# Side-chain substitutions in a minibinder against an HTH gntR-type domain-containing protein

The target was an HTH gntR-type domain-containing protein.

Target sequence: MLIRLDQTLDAPLFEQLASGLRASIIDGRLSGGERLPAARELADSLGVNVHTVLRAYHRLRDERLIELHRGRGAVVAVRIGGHAALAGAVYDLVDEAKNHELPEAALLALISEAYRSAPRASGVLRPMPTR

Starting minibinder: SQAERNARAKAFAMFTFAILDYMLHNNMFTKEEFKEVHSISVEIADAFEEEDYERIYNLAEKLYEKLKEIYKLAIKRQQ

Modelled complex:
């Protein structure tokens, strides 16, 4: 697991760690059901304080990206399996926005509006009408 | 309820960790002081792994009291 942490950045270390793990889960490098190291093991491996890892894990649990289990430790949530396709769609969107020279702030505003306006994904596909 | 007590123990531990991070960012520890609070953080990590919420709460309280003591000393050192 390759995570880059930089104490000179404005973001706290636990946020940087959470962001790296989140990215790995979303892009499919960490699969649903996969176990993450115990907090002490990851802290030793990364050379960070254990409370930093605990904060990162609890952030990801609050976001429902991982589950914390007695005896099993931290496990990537099973429902995450489709996020690799989502990552690809996001890259396509960013490329299109840059082609039109849309500033980042404007893109984020459009995403927020689209998210609020979109119906919940019910999964029900209607048959094509026949005449 | 037991679920509410467990949630408070977790929240208190995360609160004390936020204080620890703040004090680290502001260089408020001597080497010996940090070694002591780090040791308590490791015990909290062990208690989380065991899901021993009473122990988590007691250790978080110990850490919080130690952080308060260190904070007062750090302010005096900066005068």
């Amino acid at each position: 697991m390759l995570i880059r942490l930089d104490q000179t950045l404005d973001a706290p270390l636990f946020e940087q760690l959470a962001s790296g793990l989140r990215a790995s889960i979303i892009d499919g490098r960490l699969s649903g059901g996969e176990r993450l190291p115990a907090a002490r093991e990851l802290a030793d491996s990364l050379g960070v304080n254990v409370h930093t890892v605990l904060r990162a894990y609890h952030r990801l649990r609050d976001e429902r990206l991982i589950e914390l289990h007695r005896g099993r430790g931290a496990v990537v949530a099973v429902r995450i399996g489709g996020h690799a396709a989502l990552a690809g769609a996001v890259y396509d969107l960013v490329d299109e926005a840059k082609n039109h020279e849309l500033p980042e702030a404007a893109l984020l505003a459009l995403i927020s509006e689209a998210y609020r306006s979109a119906p919940r994904a019910s999964g029900v596909l209607r048959p094509m009408p026949t005449r | 309820s037991q679920a509410e007590r467990n949630a408070r123990a977790k929240a208190f531990a995360m609160f004390t960790f936020a204080i620890l991070d703040y004090m680290l960012h502001n260089n408020m520890f001597t080497k010996e002081e940090f070694k002591e609070v780090h040791s308590i953080s490791v015990e909290i990590a062990d208690a989380f792994e065991e899901e021993d919420y009473e122990r988590i709460y007691n250790l978080a309280e110990k850490l919080y009291e130690k952080l308060k003591e260190i904070y007062k000393l750090a302010i005096k050192r900066q005068q």

All structures and effects reported here came from computational prediction of the interface, not from measurement.

## 1. F34H

The first step replaced F34, in the binder's second helix, with the smaller, more polar histidine. The starting design had no reliable predicted placement on the target, so F34 had no assignable contacts. The variant ranked about the same, and the starting design remained the template for further substitutions. H34 only grazed target N49, apparently too little to anchor the binder.

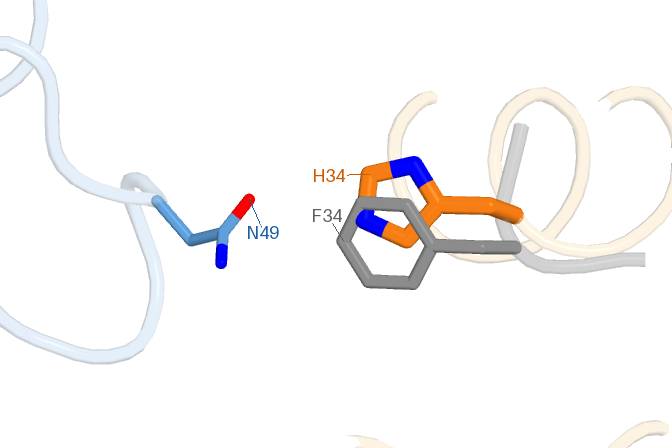
F34H beside target N49, with the old side chain in gray, the new one in orange and target residues in blue. Here and below, any dashes link polar atoms that lie close in one sampled model; only those that persist from model to model count as bonds in the text.

## 2. F48Y

F48Y added a hydroxyl to another ring in the binder's second helix, likewise without defined contacts. It ranked worse and was dropped. The variant could not be placed reliably either, so no contact explained the decline.

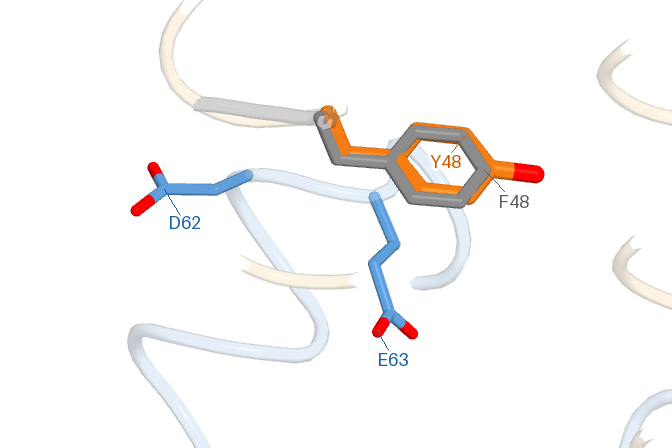
F48Y with target D62 and E63, the old binder superimposed on the new pose.

## 3. E51M

Binder E51, a loop residue with no established partners, became methionine. This design ranked far higher and became the template. M51 lay against target strand residues L68 and H69 and the adjoining loop residue R70. A flexible, nonpolar side chain probably settled on this patch more readily than a carboxylate, which is costly to remove from water.

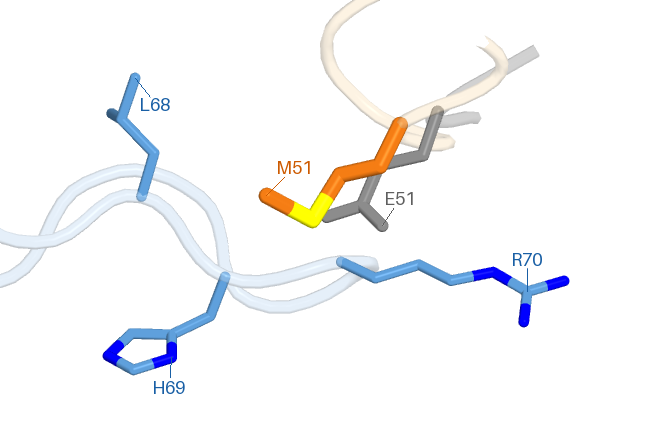
E51M with target L68, H69 and R70.

## 4. F17E

In the binder's first helix, F17 rested on H51, L54 and R55 of a target helix. Exchanging it for glutamate sent the design far lower in the ranking, and the substitution was rejected. No dependable binding mode remained, suggesting that a possible charge pair with target R55 could not replace the ring's packing.

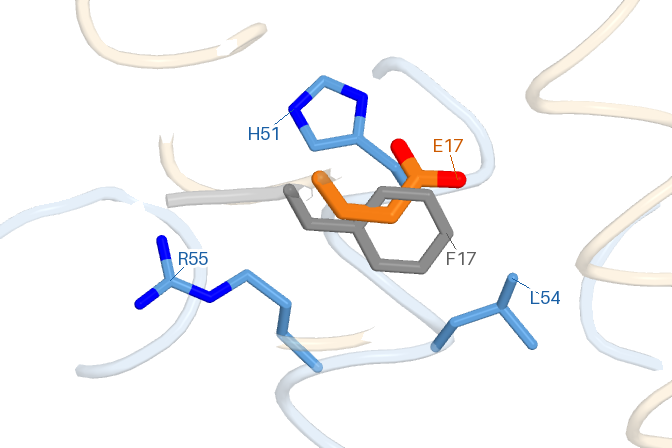
F17E overlaid on the template's pose, with target H51, L54 and R55.

## 5. F48Y with M51 present

F48Y was tried again, now with binder F48 seated against target L54 and H58. The variant ranked far worse, so phenylalanine stayed. The binder's placement became uncertain, perhaps because the site offered the hydroxyl neither room nor a hydrogen-bond partner.

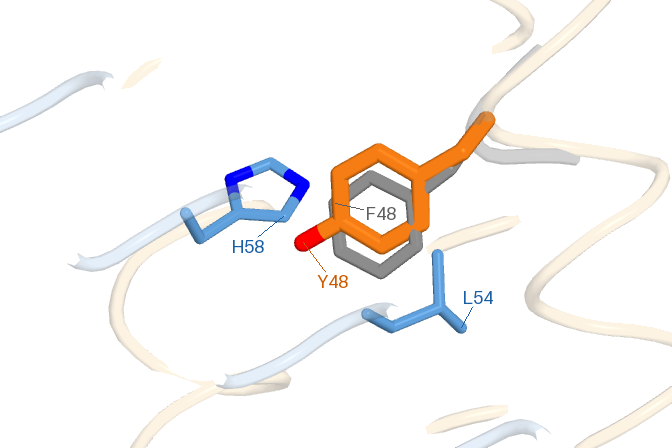
F48Y with target L54 and H58.

## 6. E50L

E50, at the end of the binder's second helix, only brushed target R70 before its replacement by leucine. The ranking was essentially unchanged, as was the template. L50 made the same marginal contact, so its nonpolar surface seemed to find little to cover.

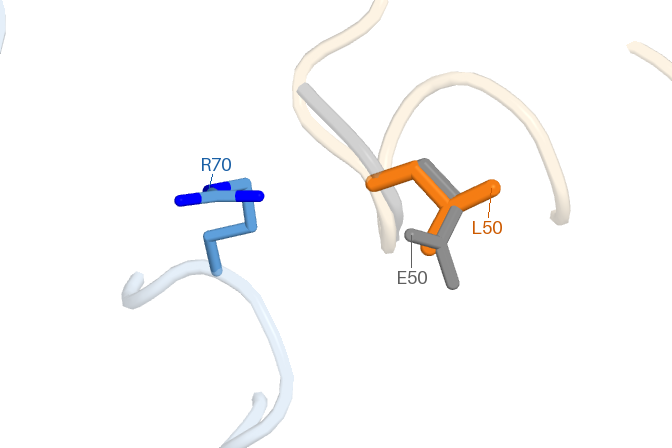
E50L near target R70, the old binder superimposed on the new pose.

## 7. F17I

F17I put a branched aliphatic side chain where the binder's ring had met target H51, L54 and R55. It ranked far lower and was discarded. The complex lost its well-defined arrangement, which suggested that hydrophobicity alone was insufficient without phenylalanine's reach and flat face.

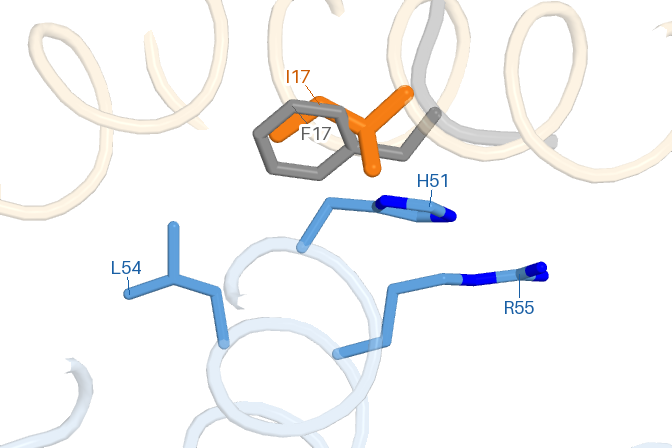
F17I overlaid on the template's pose, with target H51, L54 and R55.

## 8. F34N and V42L

This step made two substitutions in the binder's second helix, F34N and V42L. F34 had scarcely reached target N49, while V42 leaned on target R40. The pair ranked better, and both were carried forward.

N34 had no persistent target contact, whereas L42 touched both R40 and V50 of the target, and binder A45 also gained contact with V50. The longer leucine plausibly filled a gap, although neither substitution was tested alone.

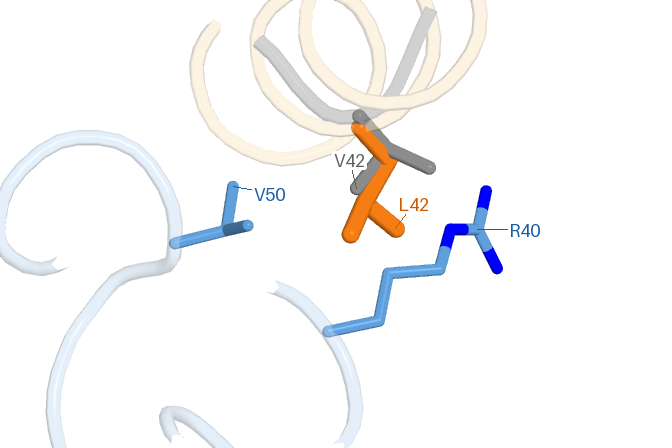
V42L with target R40 and V50.

## 9. L42W and F48K

L42W enlarged the binder residue lying on target R40 and V50, while F48K put a charge in place of the ring against target L54 and H58. Together they ranked far worse, and neither was kept. No reliable placement emerged. Crowding by tryptophan, loss of aromatic packing or both could have been responsible.

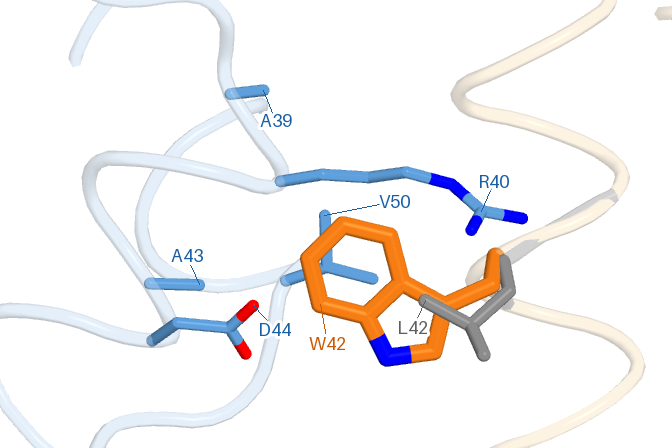
L42W overlaid on the template's pose, with target A39, R40, A43, D44 and V50.

## 10. M51E

Binder M51, which covered target L68, H69 and R70, was returned to glutamate. The reversal ranked far lower, and methionine was retained.

E51 still touched target R70 and hydrogen-bonded to its backbone, but no longer engaged L68 or H69. Elsewhere, binder K10 lost its salt bridge to target D62, and binder A45 and F48 lost contact with target V50 and H58, respectively. Methionine therefore appeared to help seat the whole binder.

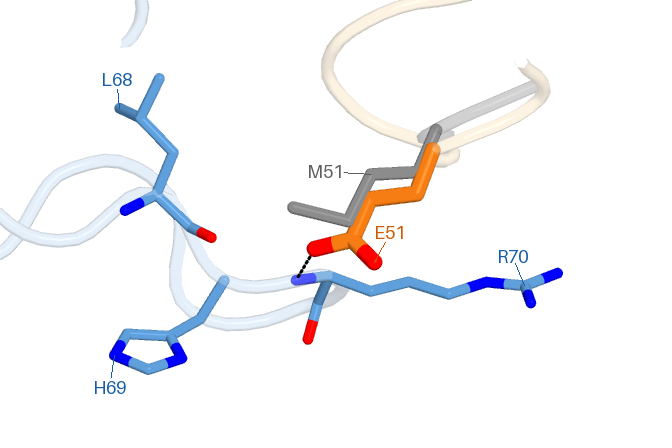
M51E with target L68, H69 and R70.

## 11. A18R

A18, in the binder's first helix, made glancing contact with target R55 and was changed to arginine. The design ranked about level with the template and was not adopted. R18 lay against R55, where repulsion between like charges may have offset the added packing.

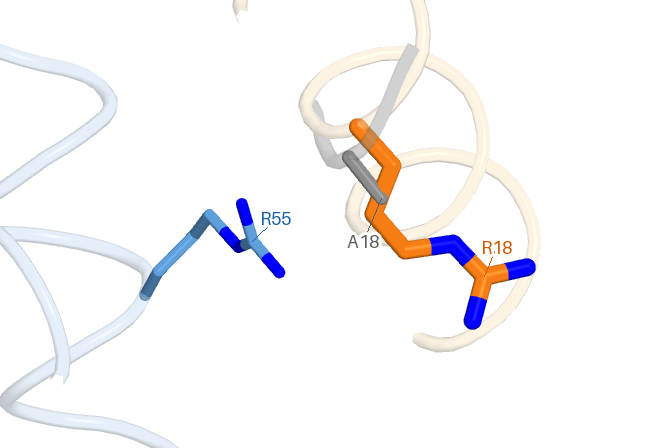
A18R beside target R55.

## 12. A18L and A45S

A18L enlarged the binder alanine at the edge of target R55, and A45S added a hydroxyl to the second-helix alanine facing target V50 and L54. The combination ranked worse and was set aside. L18 still hardly reached R55 and S45 kept both partners, so the contacts did not explain the result. A hydroxyl against nonpolar residues may have been unfavorable, but its effect was not isolated.

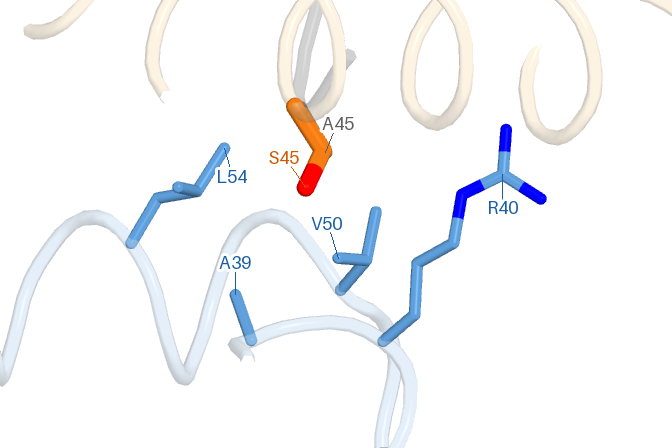
A45S with target A39, R40, V50 and L54.

## 13. F17W

F17W offered a larger aromatic ring to target H51, L54 and R55, the partners of binder F17. The template stood, as this variant ranked far lower. W17 kept those partners, but binder L42, A45 and F48 lost contact with target R40, V50 and L54, respectively. The bulkier ring probably fitted at the expense of the second helix's packing.

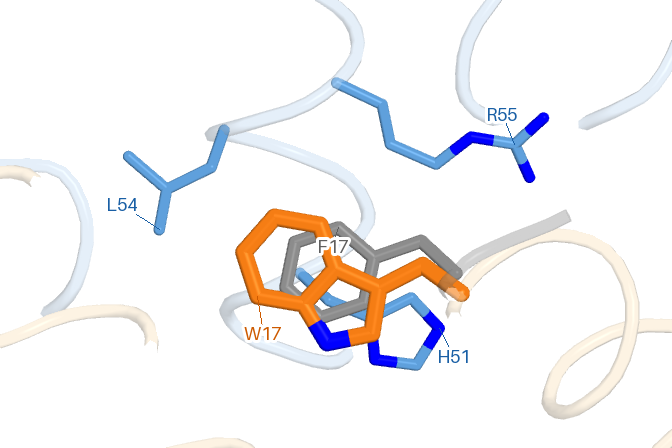
F17W with target H51, L54 and R55.

## 14. A45Y

Binder A45, whose methyl group sat against target V50 and L54, became tyrosine. The design ranked far worse and was abandoned. It had no trustworthy pose, most likely because a large ring could not fit where the two helices approached closely.

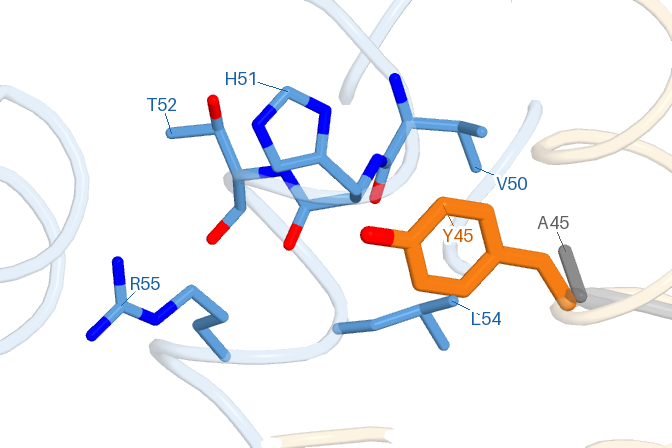
A45Y overlaid on the template's pose, with target V50, H51, T52, L54 and R55.

## 15. F17S and A45S

Serine replaced both binder F17, which contacted target H51, L54 and R55, and binder A45, which contacted target V50 and L54. Ranking far lower, the double variant was not retained. Its position on the target was unresolved. Loss of the ring was a plausible cause given the other substitutions at position 17, though A45S may have contributed.

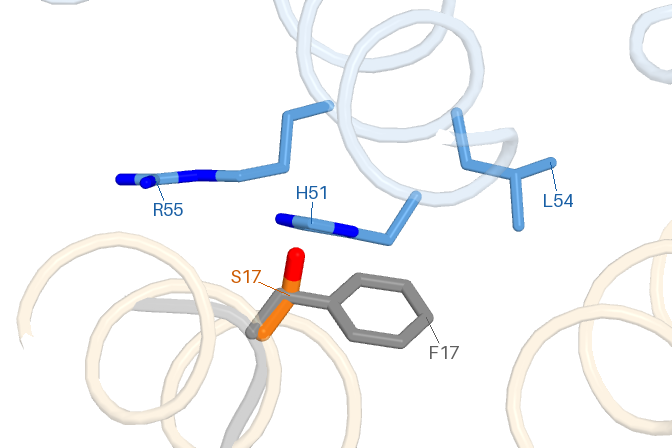
F17S overlaid on the template's pose, with target H51, L54 and R55.

## 16. M14Y

M14, in the binder's first helix, lay across target R55 and H58. With tyrosine in its place the design ranked far worse, leaving the template unchanged. Y14 touched H58 but not R55, and binder K10 lost its own contact with H58. The rigid ring seemed less able than methionine to follow this surface.

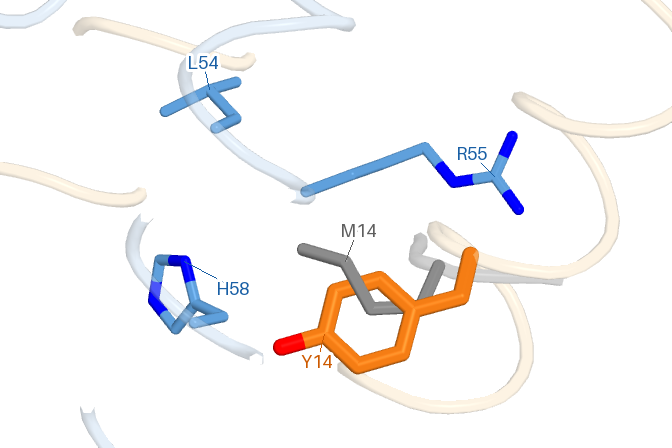
M14Y with target L54, R55 and H58.

## 17. L24Q and E50F

L24Q altered a residue in the binder's first helix that skimmed target N49 and H51. It was paired with E50F, at a position whose backbone now hydrogen-bonded to target R70. This variant ranked lower, and both substitutions were dropped.

Q24 formed a hydrogen bond to target N49, while F50 rested on target G71 and the bond to R70 disappeared. That loss may have outweighed the gains, but the two effects could not be separated.

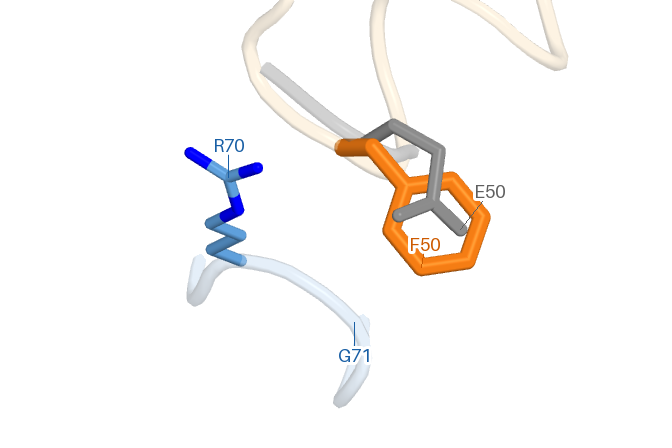
E50F with target R70 and G71.

## 18. K10E

K10E reversed a charge in the binder's first helix. The lysine had touched target H58 and formed a salt bridge with target D62, while lying near the positive target R61. The variant ranked higher and became the template. E10 gave up the H58 and D62 contacts for a salt bridge with R61, so turning that repulsion into attraction was the likely benefit.

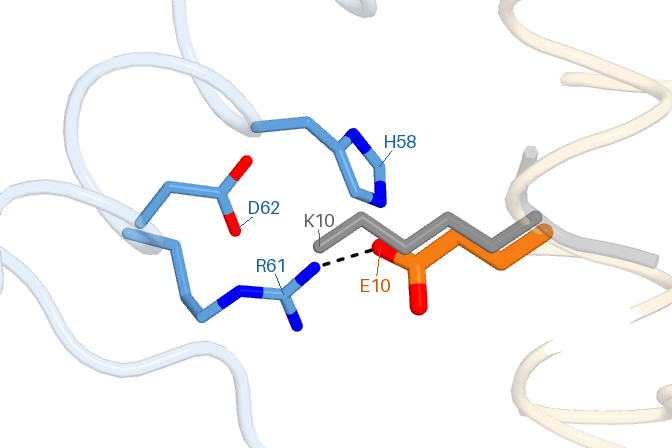
K10E with target H58, R61 and D62.

## 19. M14Y with E10 present

M14Y was repeated on the new template, in which binder M14 still spanned target R55 and H58. Again it ranked far worse and was rejected. Y14 contacted target L54, R55 and H58 and hydrogen-bonded to the L54 backbone, but binder F48 lost contact with H58. In both backgrounds, tyrosine seemed to disturb another binder residue's packing against this histidine.

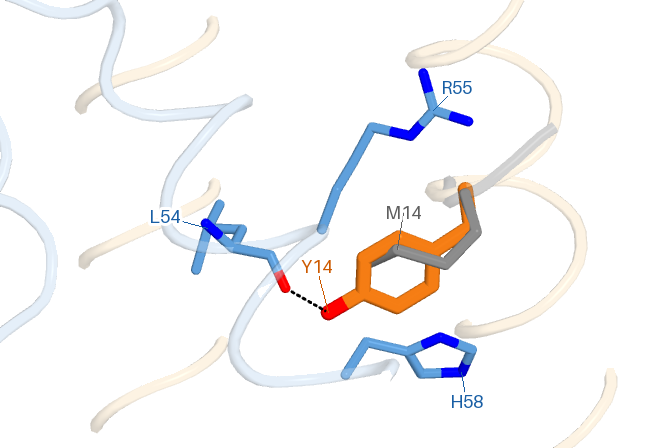
M14Y alongside target L54, R55 and H58.

## The resulting design and the target's preferences

The best design came from step 18. It carried K10E, F34N, V42L and E51M, ranked far better than the start and had a confidently predicted interface.

Final minibinder: SQAERNARAEAFAMFTFAILDYMLHNNMFTKEENKEVHSISLEIADAFEEMDYERIYNLAEKLYEKLKEIYKLAIKRQQ

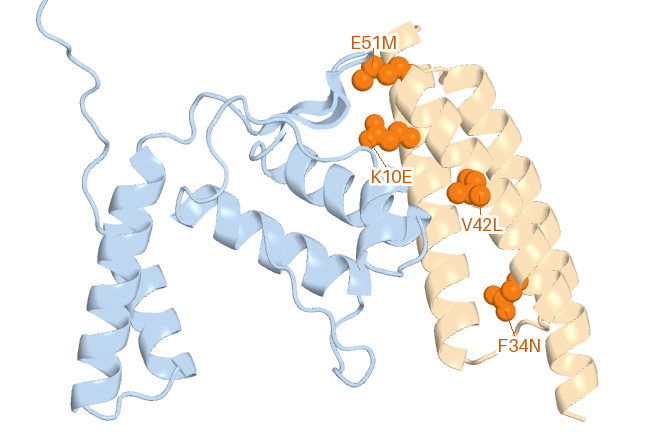
The final complex, with the target in pale blue, the binder in pale orange and side chains differing from the start as orange spheres.

The predictions favored a closely fitted, nonpolar core against the target helix bearing V50, H51, L54, R55 and H58. On the binder, this meant flexible methionine at 14, phenylalanine at 17 and 48, and small alanine at 45. Leucine at 42 extended this surface, although it was introduced only together with N34. Methionine at binder position 51 supplied a second anchor, on target L68, H69 and R70.

Around that core, the modelled interface paired binder acids with target arginines: E10 with R61, D21 with R55 and D46 with R40. Only the first of these was varied. Binder L20 and D21 also contacted target H51, and the backbone of binder E50 bonded to target R70. Single substitutions at binder positions 18, 34 and 50 made little difference.

The predictions disfavored lysine at binder position 10, glutamate at 51, tyrosine at 14, 45 or 48, and every tested replacement for F17. Extra bulk or a new hydrogen bond did not compensate for disturbed packing nearby. The designs expected to bind best matched side-chain size and shape in the core and complemented the target's positive charges around it.